# Fitting a minibinder to Fas apoptotic inhibitory molecule 1

This site on Fas apoptotic inhibitory molecule 1 posed a mixed chemical problem: hydrophobic side chains lay along β-strands, bordered by acidic residues and a basic loop. A binder had to cover the greasy surface while accommodating the polar groups around it.

Target sequence: MAKSDLVADWDVELSDKMHKIQFEHGSLSGKRVIWVDDEEVMRKDFVFDLVGSETFNLMGNRMKISISCEGFDYMYTLTVNNVNLEKFTKQQSLLLQTWNFEDRGNKHRVVLEKDSLDVWADGKKVETQIEFVNDGTVTHFTLEPDKSAWIMAGHSGKRKVGMVYKLVIDGCEIKTEDS

Starting 69-residue minibinder: EEDEEEEYDLDEVQHYLRAFIKILKKLGKDPKAAELYMEEFESNNPDEADEFFSTLMEEIKKFKKKIKK

In silico complex, binder last:
Amino acid sequence: MAKSDLVADWDVELSDKMHKIQFEHGSLSGKRVIWVDDEEVMRKDFVFDLVGSETFNLMGNRMKISISCEGFDYMYTLTVNNVNLEKFTKQQSLLLQTWNFEDRGNKHRVVLEKDSLDVWADGKKVETQIEFVNDGTVTHFTLEPDKSAWIMAGHSGKRKVGMVYKLVIDGCEIKTEDS
Amino acid sequence: EEDEEEEYDLDEVQHYLRAFIKILKKLGKDPKAAELYMEEFESNNPDEADEFFSTLMEEIKKFKKKIKK
Repeated sequence: MAKSDLVADWDVELSDKMHKIQFEHGSLSGKRVIWVDDEEVMRKDFVFDLVGSETFNLMGNRMKISISCEGFDYMYTLTVNNVNLEKFTKQQSLLLQTWNFEDRGNKHRVVLEKDSLDVWADGKKVETQIEFVNDGTVTHFTLEPDKSAWIMAGHSGKRKVGMVYKLVIDGCEIKTEDS
Repeated sequence: EEDEEEEYDLDEVQHYLRAFIKILKKLGKDPKAAELYMEEFESNNPDEADEFFSTLMEEIKKFKKKIKK
């Protein structure tokens, strides 16, 4: 369907993928439509109150889109777990270690959640085994049925650097592009 | 930092604690003591990570000996 009244487009980084959240708002009708990854998840064709909010859940996170007025202009904001998107995005960049890479023409995304040490591979949380080694830990998982993978977490030796994470697949370290 | 010993970051201590807790859960062991230690560590906001790290590594060594047997 066409998105004729699109007023906001937000990117939200979560462990499974980068989600696209789009919002439509009819300034006269009060129409409200929420799109998540190009799939319509909520539609109200008429809403008496032209300002307010809509909430929904995404991957266990509470999303809230707020409509407010400033003068004659509408303002649209997104919060995630009651945190504004800018702050949430910064929090995610510290919490998640992400590798985006290609292997034999296929794109992959591997994510380590630093708080749980859970690993996500191509949108799915994978089974892992962690072992202690001399200078850190190694988290083993399988990327594909015949692809052994592990994440090496090592002590940096520097107070402000913290842990350094490296992804290895079939014995080869994955270097992501600086993007 | 010339001629100084390396110091562990608070993030590094947290990493080892999280790894230990995850391993305990995988083995069907009760992680409560380690989880309480993590909570105590975070609540006190220690100025130096090295003392907490040494304590944690001793507990990990003890745990490794138990499961190796």

All structures and binding outcomes here were computed, and none was measured experimentally.

Initially, binder helix 1 lay across target Leu117, Ile130, Phe132 and Met163. Helix 3 also reached Phe132, and the binder's acidic N-terminal loop ran beside target Arg159. Each variant was made from the best design so far, called the template.

## Helix 1 and the loop leading into it

Asp9Ser/Tyr16Leu was predicted to be beneficial and became the template. Binder Ser9 rested against target Arg159, as the aspartate had. Leu16 gave up the tyrosine's hydrogen bond to the target Gly136 backbone but still covered Gly136 and Phe132, suggesting that an aliphatic side chain sufficed there. Hydrogen bonds also rearranged elsewhere, and neither replacement could be credited alone.

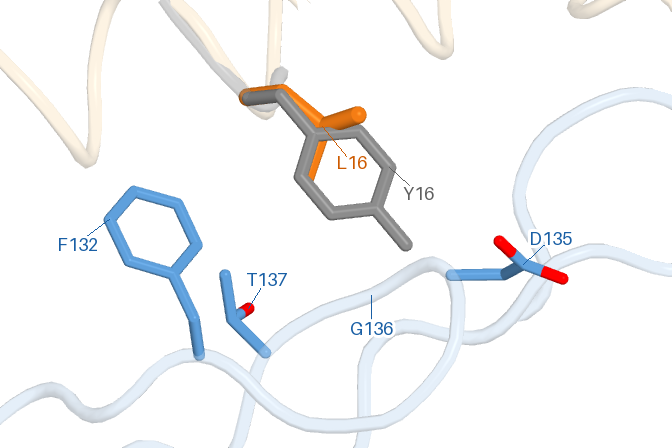
Tyr16Leu, with the old side chain in gray, the new one in orange, and target Phe132, Asp135, Gly136 and Thr137 in blue. These views use one predicted model apiece and draw its polar contacts as dashes; the description keeps to bonds found in a majority of the models.

Asp11Val/Glu12Asp gave a poorer predicted binder and was set aside. Binder Val11 lacked the aspartate's hydrogen bond to the target Met163 backbone. The shorter Asp12 kept a hydrogen bond to target His155 but no longer reached Gly162. Either lost polarity or lost reach may have mattered.

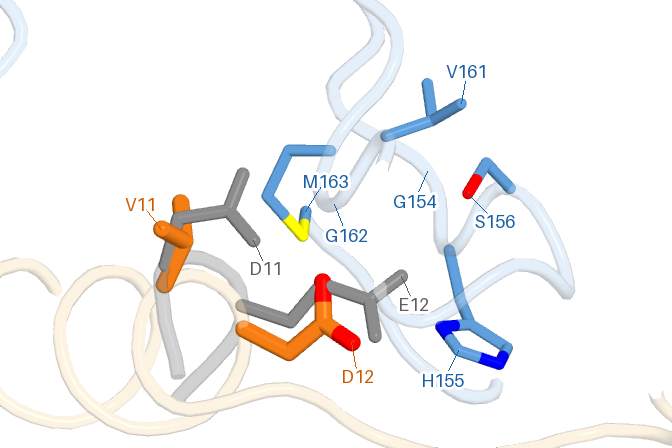
Asp11Val/Glu12Asp beside target His155, Gly162 and Met163.

With Glu12Gln/Gln14Arg/Lys26Gln, predicted affinity was higher, and all three replacements were carried forward. Binder residue 12 traded its hydrogen bond to target His155 for one to the Asp135 backbone, plausibly because an amide can donate where a carboxylate cannot. Gln26 bonded to both the backbone and side chain of target Thr128, whereas lysine had engaged only the backbone. Position 14 made no lasting contact either way. Farther off, binder Asp3 settled against target Arg159 and Lys160.

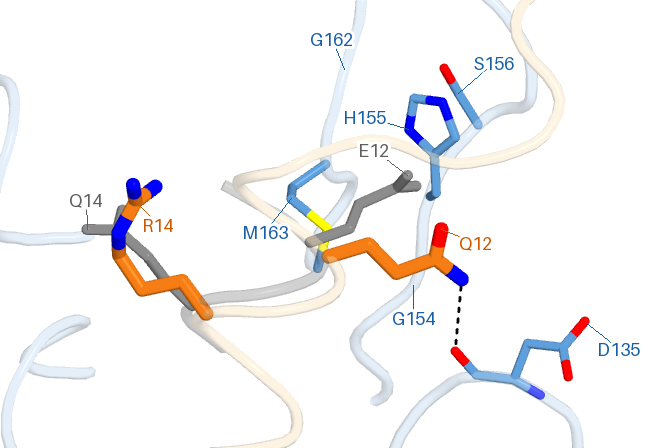
Glu12Gln/Gln14Arg with target Asp135, His155 and Met163.

## The hydrophobic patch around target Phe132

Glu51Ala/Lys64Leu was predicted to be deleterious, so the template stood. Binder position 51 stayed out of contact, while Leu64 lay against target Phe132, which the lysine had only grazed. That added packing apparently did not compensate for binder Asp3 losing contacts with the target's basic loop, a distant change with no clear local cause.

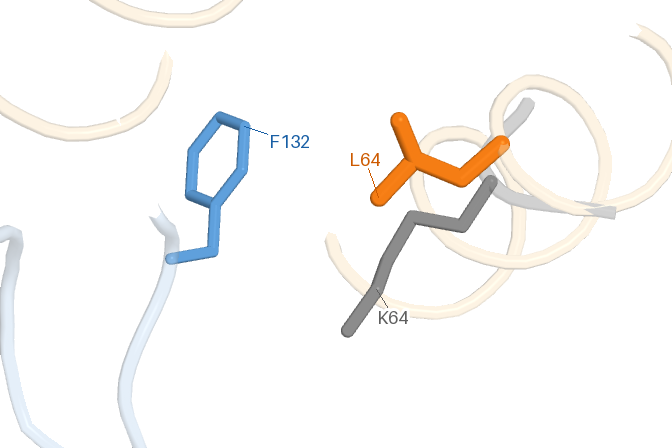
Lys64Leu near target Phe132, with the old binder superimposed on the new pose.

Lys22Phe/Ile60Tyr was expected to be a much weaker binder. The binder's Lys22 had done two jobs, laying its methylenes on target Leu117 and Ile130 and pairing its charge with Asp118. Phenylalanine did only the first. Tyr60 still met target Phe132, so the lost salt bridge was a plausible cause, although the tyrosine's bulk could also have contributed.

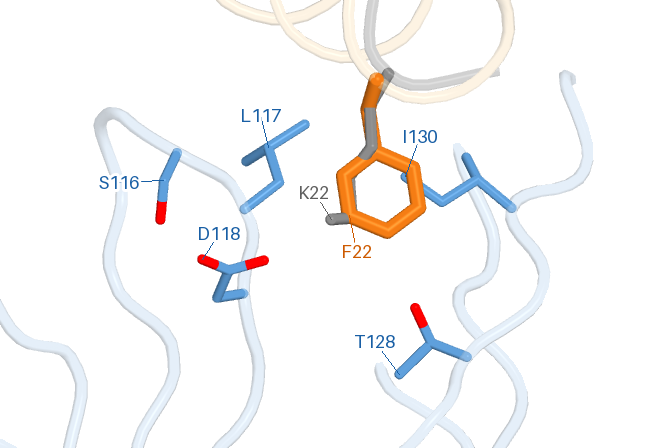
Lys22Phe among target Leu117, Asp118 and Ile130.

Predicted affinity also fell sharply with His15Met/Phe20Met/Ile60Tyr. Binder Met15 stayed against target Ala153 and Met163 but lost the histidine's hydrogen bond to Thr137 and its contact with Leu117. Met20 only skimmed target Phe132, where Phe20 had rested. Flexible thioethers may have substituted poorly for these rings, but Tyr60, again touching Phe132, remained a possible contributor.

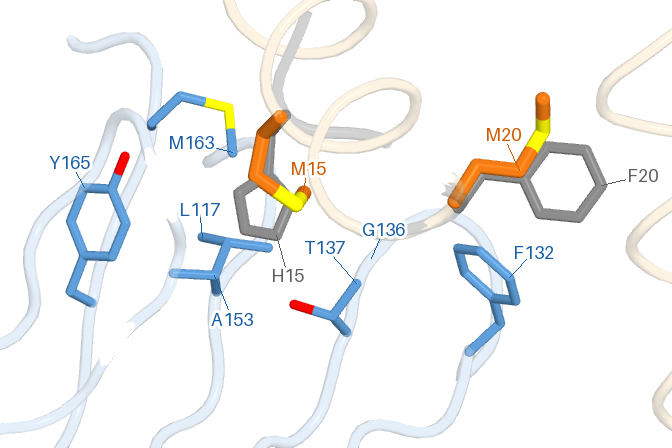
His15Met/Phe20Met with target Leu117, Phe132, Thr137 and Met163.

## The N-terminal loop and the binding face of helix 1

Glu7Asn/Asp11Phe/Phe63Ser was predicted to be very harmful. Binder Phe11 gained packing against target His155, Gly162 and Met163, while Asn7 lost only a glancing contact with His155. Ser63, however, abandoned target Phe132, and the binder shifted on the surface. Removing one ring or inserting the other could have displaced it.

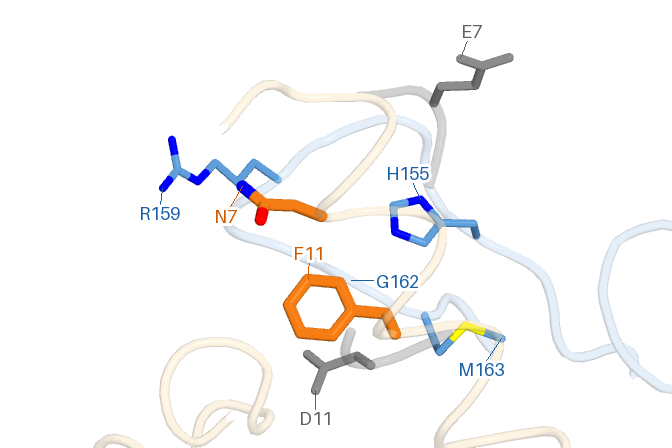
Glu7Asn/Asp11Phe near target His155, Arg159, Gly162 and Met163.

Asp3Phe/Glu4Asp/Ala19Tyr produced a far poorer predicted binder. It could not be placed reliably on the target, so its new contacts were unknown. In the template, binder Asp3 and Glu4 had hydrogen-bonded to the backbone of the target's basic loop, and Ala19 had sat just within reach of target Leu117, Ile130, Phe132 and Thr137. A tyrosine may have been too large for that space, or the loop may have lost its anchor.

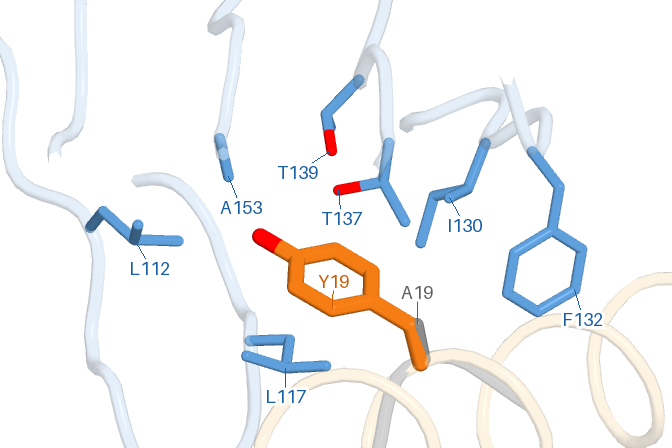
Ala19Tyr with target Leu117, Ile130, Phe132 and Thr137.

For Glu2Phe/Leu16Val/Gln26Glu, predicted affinity was much lower. Binder position 2 had no persistent partner before or after. The shorter Val16 kept target Phe132 but lost Gly136, and Glu26 lost both hydrogen bonds to target Thr128. Reduced reach and the missing amide donor were both reasonable explanations.

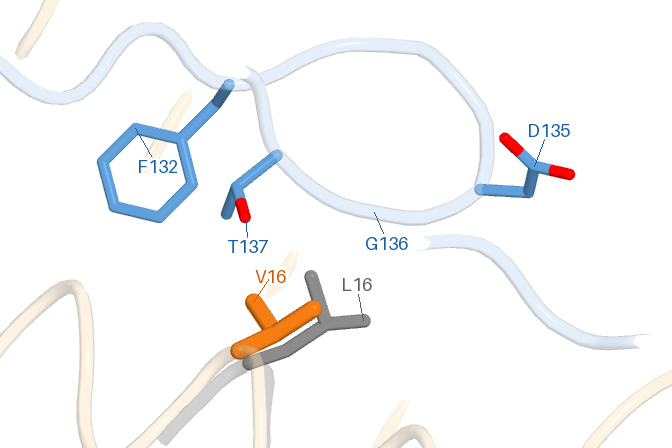
Leu16Val beside target Phe132 and Gly136.

## The rim at target Asp115, Thr128 and Asp135

Glu1Asn/Arg18Tyr/Phe53Met was expected to be a stronger binder and became the new template. Binder Tyr18 lay on target Asp115 and Leu117, as arginine had, but without the hydrogen bond to the Lys114 backbone. Met53 touched target Asp135 more lightly than phenylalanine had, and position 1 remained free. The tyrosine ring may have offered a more rigid cover for Leu117, but the contacts did not explain the gain.

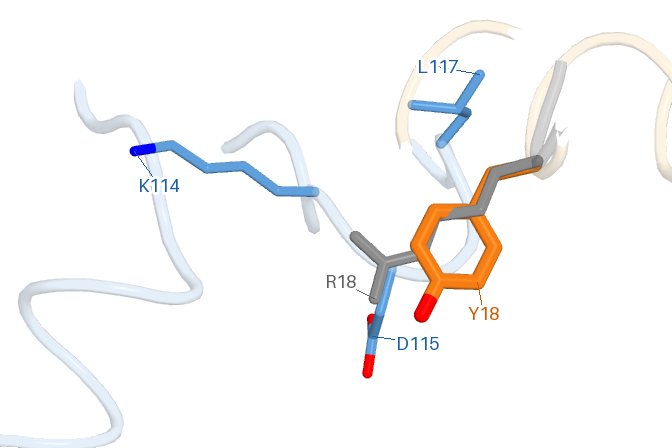
Arg18Tyr beside target Lys114, Asp115 and Leu117.

Glu2Asp/Gln12Leu/Phe63Trp was predicted to be strongly deleterious and was not kept. Binder Leu12 still touched target Asp135 and Met163 but could not reproduce the glutamine's hydrogen bonds to Asp135. Position 2 stayed out of contact. Trp63 lost target Phe132, as serine had earlier, suggesting that this contact depended on fit as well as aromatic character.

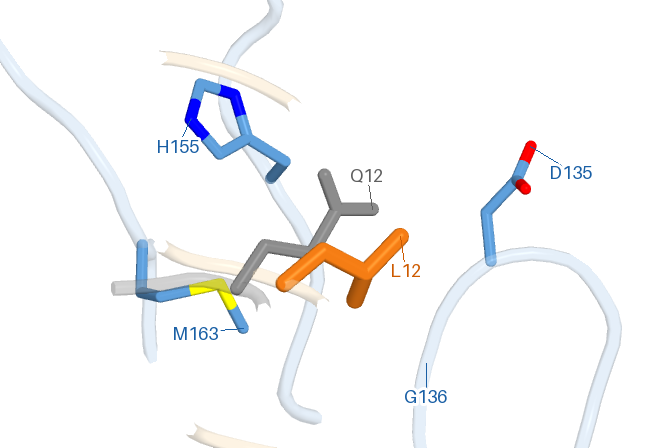
Gln12Leu with target Asp135, His155 and Met163.

Ser9Leu/Gln26Tyr was a much poorer predicted binder. The binder's Ser9 had by now been resting on target His155, and leucine lost that contact. Tyr26 packed against target Gln129 and hydrogen-bonded to it, but released Thr128. The new partner may have been an inadequate substitute.

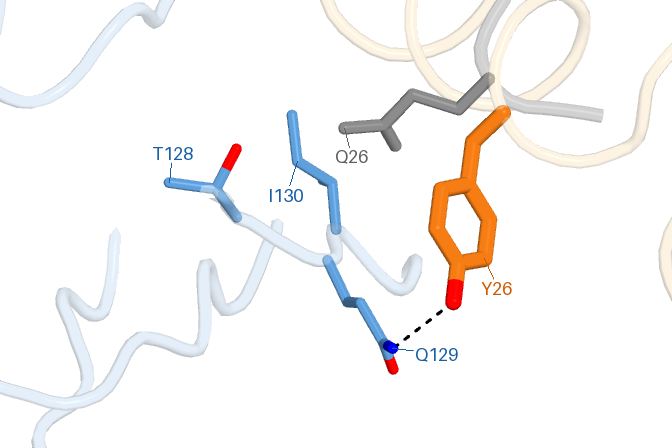
Gln26Tyr along target Thr128, Gln129 and Ile130.

Tyr18His/Phe20Leu/Ile60Val greatly lowered predicted affinity. Binder His18 retained the packing on target Asp115 and Leu117 and even added a hydrogen bond to the Asp115 backbone. Val60 still met target Phe132, but Leu20 scarcely reached it. Together with the earlier methionine at position 20, this suggested a preference for an aromatic ring there, although neither variant isolated it.

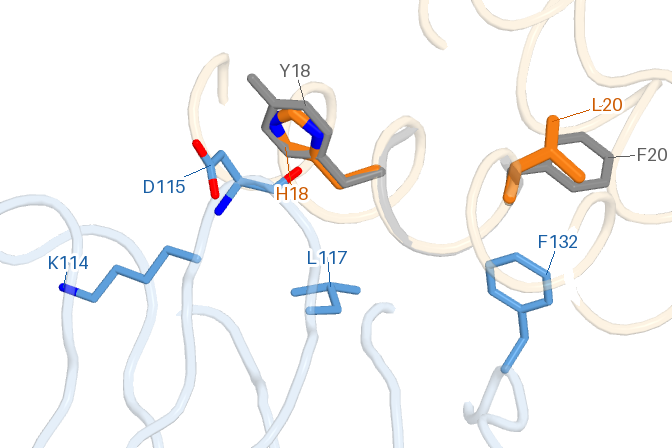
Tyr18His/Phe20Leu with target Asp115, Leu117 and Phe132.

Glu6Asn/Tyr18Arg/Ile23Thr was predicted to be harmful. Binder Arg18 recovered its hydrogen bond to the target Lys114 backbone. Asn6, however, lost the glutamate's salt bridge to target Arg159 and its hydrogen bonds to His155 and Gly157. The smaller, more polar Thr23 also drew back from target Ile130 and Phe132, and either loss could have outweighed the restored bond.

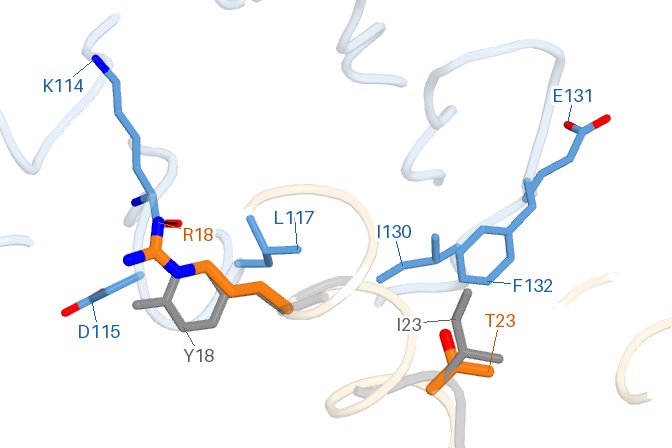
Tyr18Arg/Ile23Thr with target Lys114, Leu117, Ile130 and Phe132.

Asp3Trp/Tyr18Arg/Gln26Thr was expected to be a weaker binder, leaving the template unchanged. Binder Arg18 again reached the target Lys114 backbone, but Trp3 made none of the aspartate's contacts with target Lys158 through Val161. Thr26, probably too short, lost target Thr128.

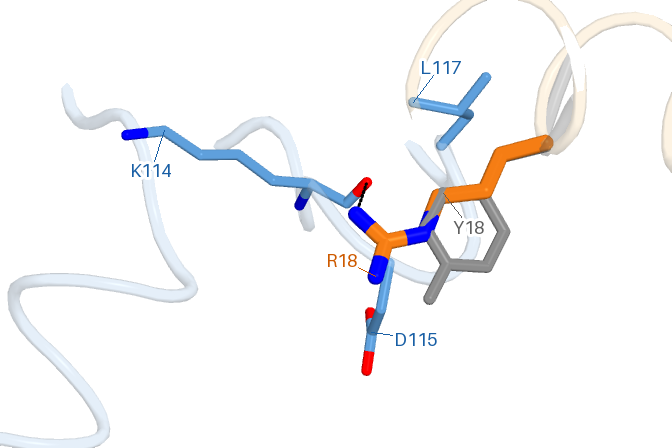
Tyr18Arg beside target Lys114, Asp115 and Leu117.

## The whole interface

The best design was the template established by Glu1Asn/Arg18Tyr/Phe53Met, which also carried Asp9Ser/Tyr16Leu and Glu12Gln/Gln14Arg/Lys26Gln. It was a far better predicted binder than the starting design, with a confidently modelled interface.

Final sequence: NEDEEEEYSLDQVRHLLYAFIKILKQLGKDPKAAELYMEEFESNNPDEADEFMSTLMEEIKKFKKKIKK

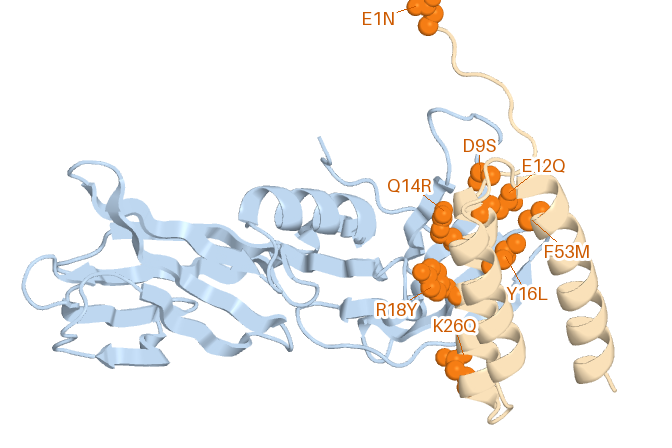
The final complex, with the target in pale blue, the binder in pale orange and the side chains that differ from the start as orange spheres.

The predictions favored a close hydrophobic fit around target Phe132, supplied by binder Leu16, Phe20, Ile23, Ile60 and Phe63, with a small Ala19 among them. Beside this core, they favored side chains that combined packing with polarity: His15 bonding to target Thr137, Lys22 crossing target Leu117 and Ile130 to pair with Asp118, and Tyr18 covering target Asp115 and Leu117. Glutamines at binder positions 12 and 26 appeared to offer suitable reach and donors for target Asp135 and Thr128.

Against the target's basic loop, the favored design kept an acidic stretch from Asp3 to Glu6. Its hold seemed fragile, since Asp3 lost contacts in many poorer variants even when the replacements lay far away.

Because replacements always came in groups, these preferences remain inferences. Within that limit, the predictions argued against shrinking or greatly enlarging the side chains of the final hydrophobic core, removing acids that faced the basic loop, or trading hydrogen bonds and salt bridges for hydrophobic bulk.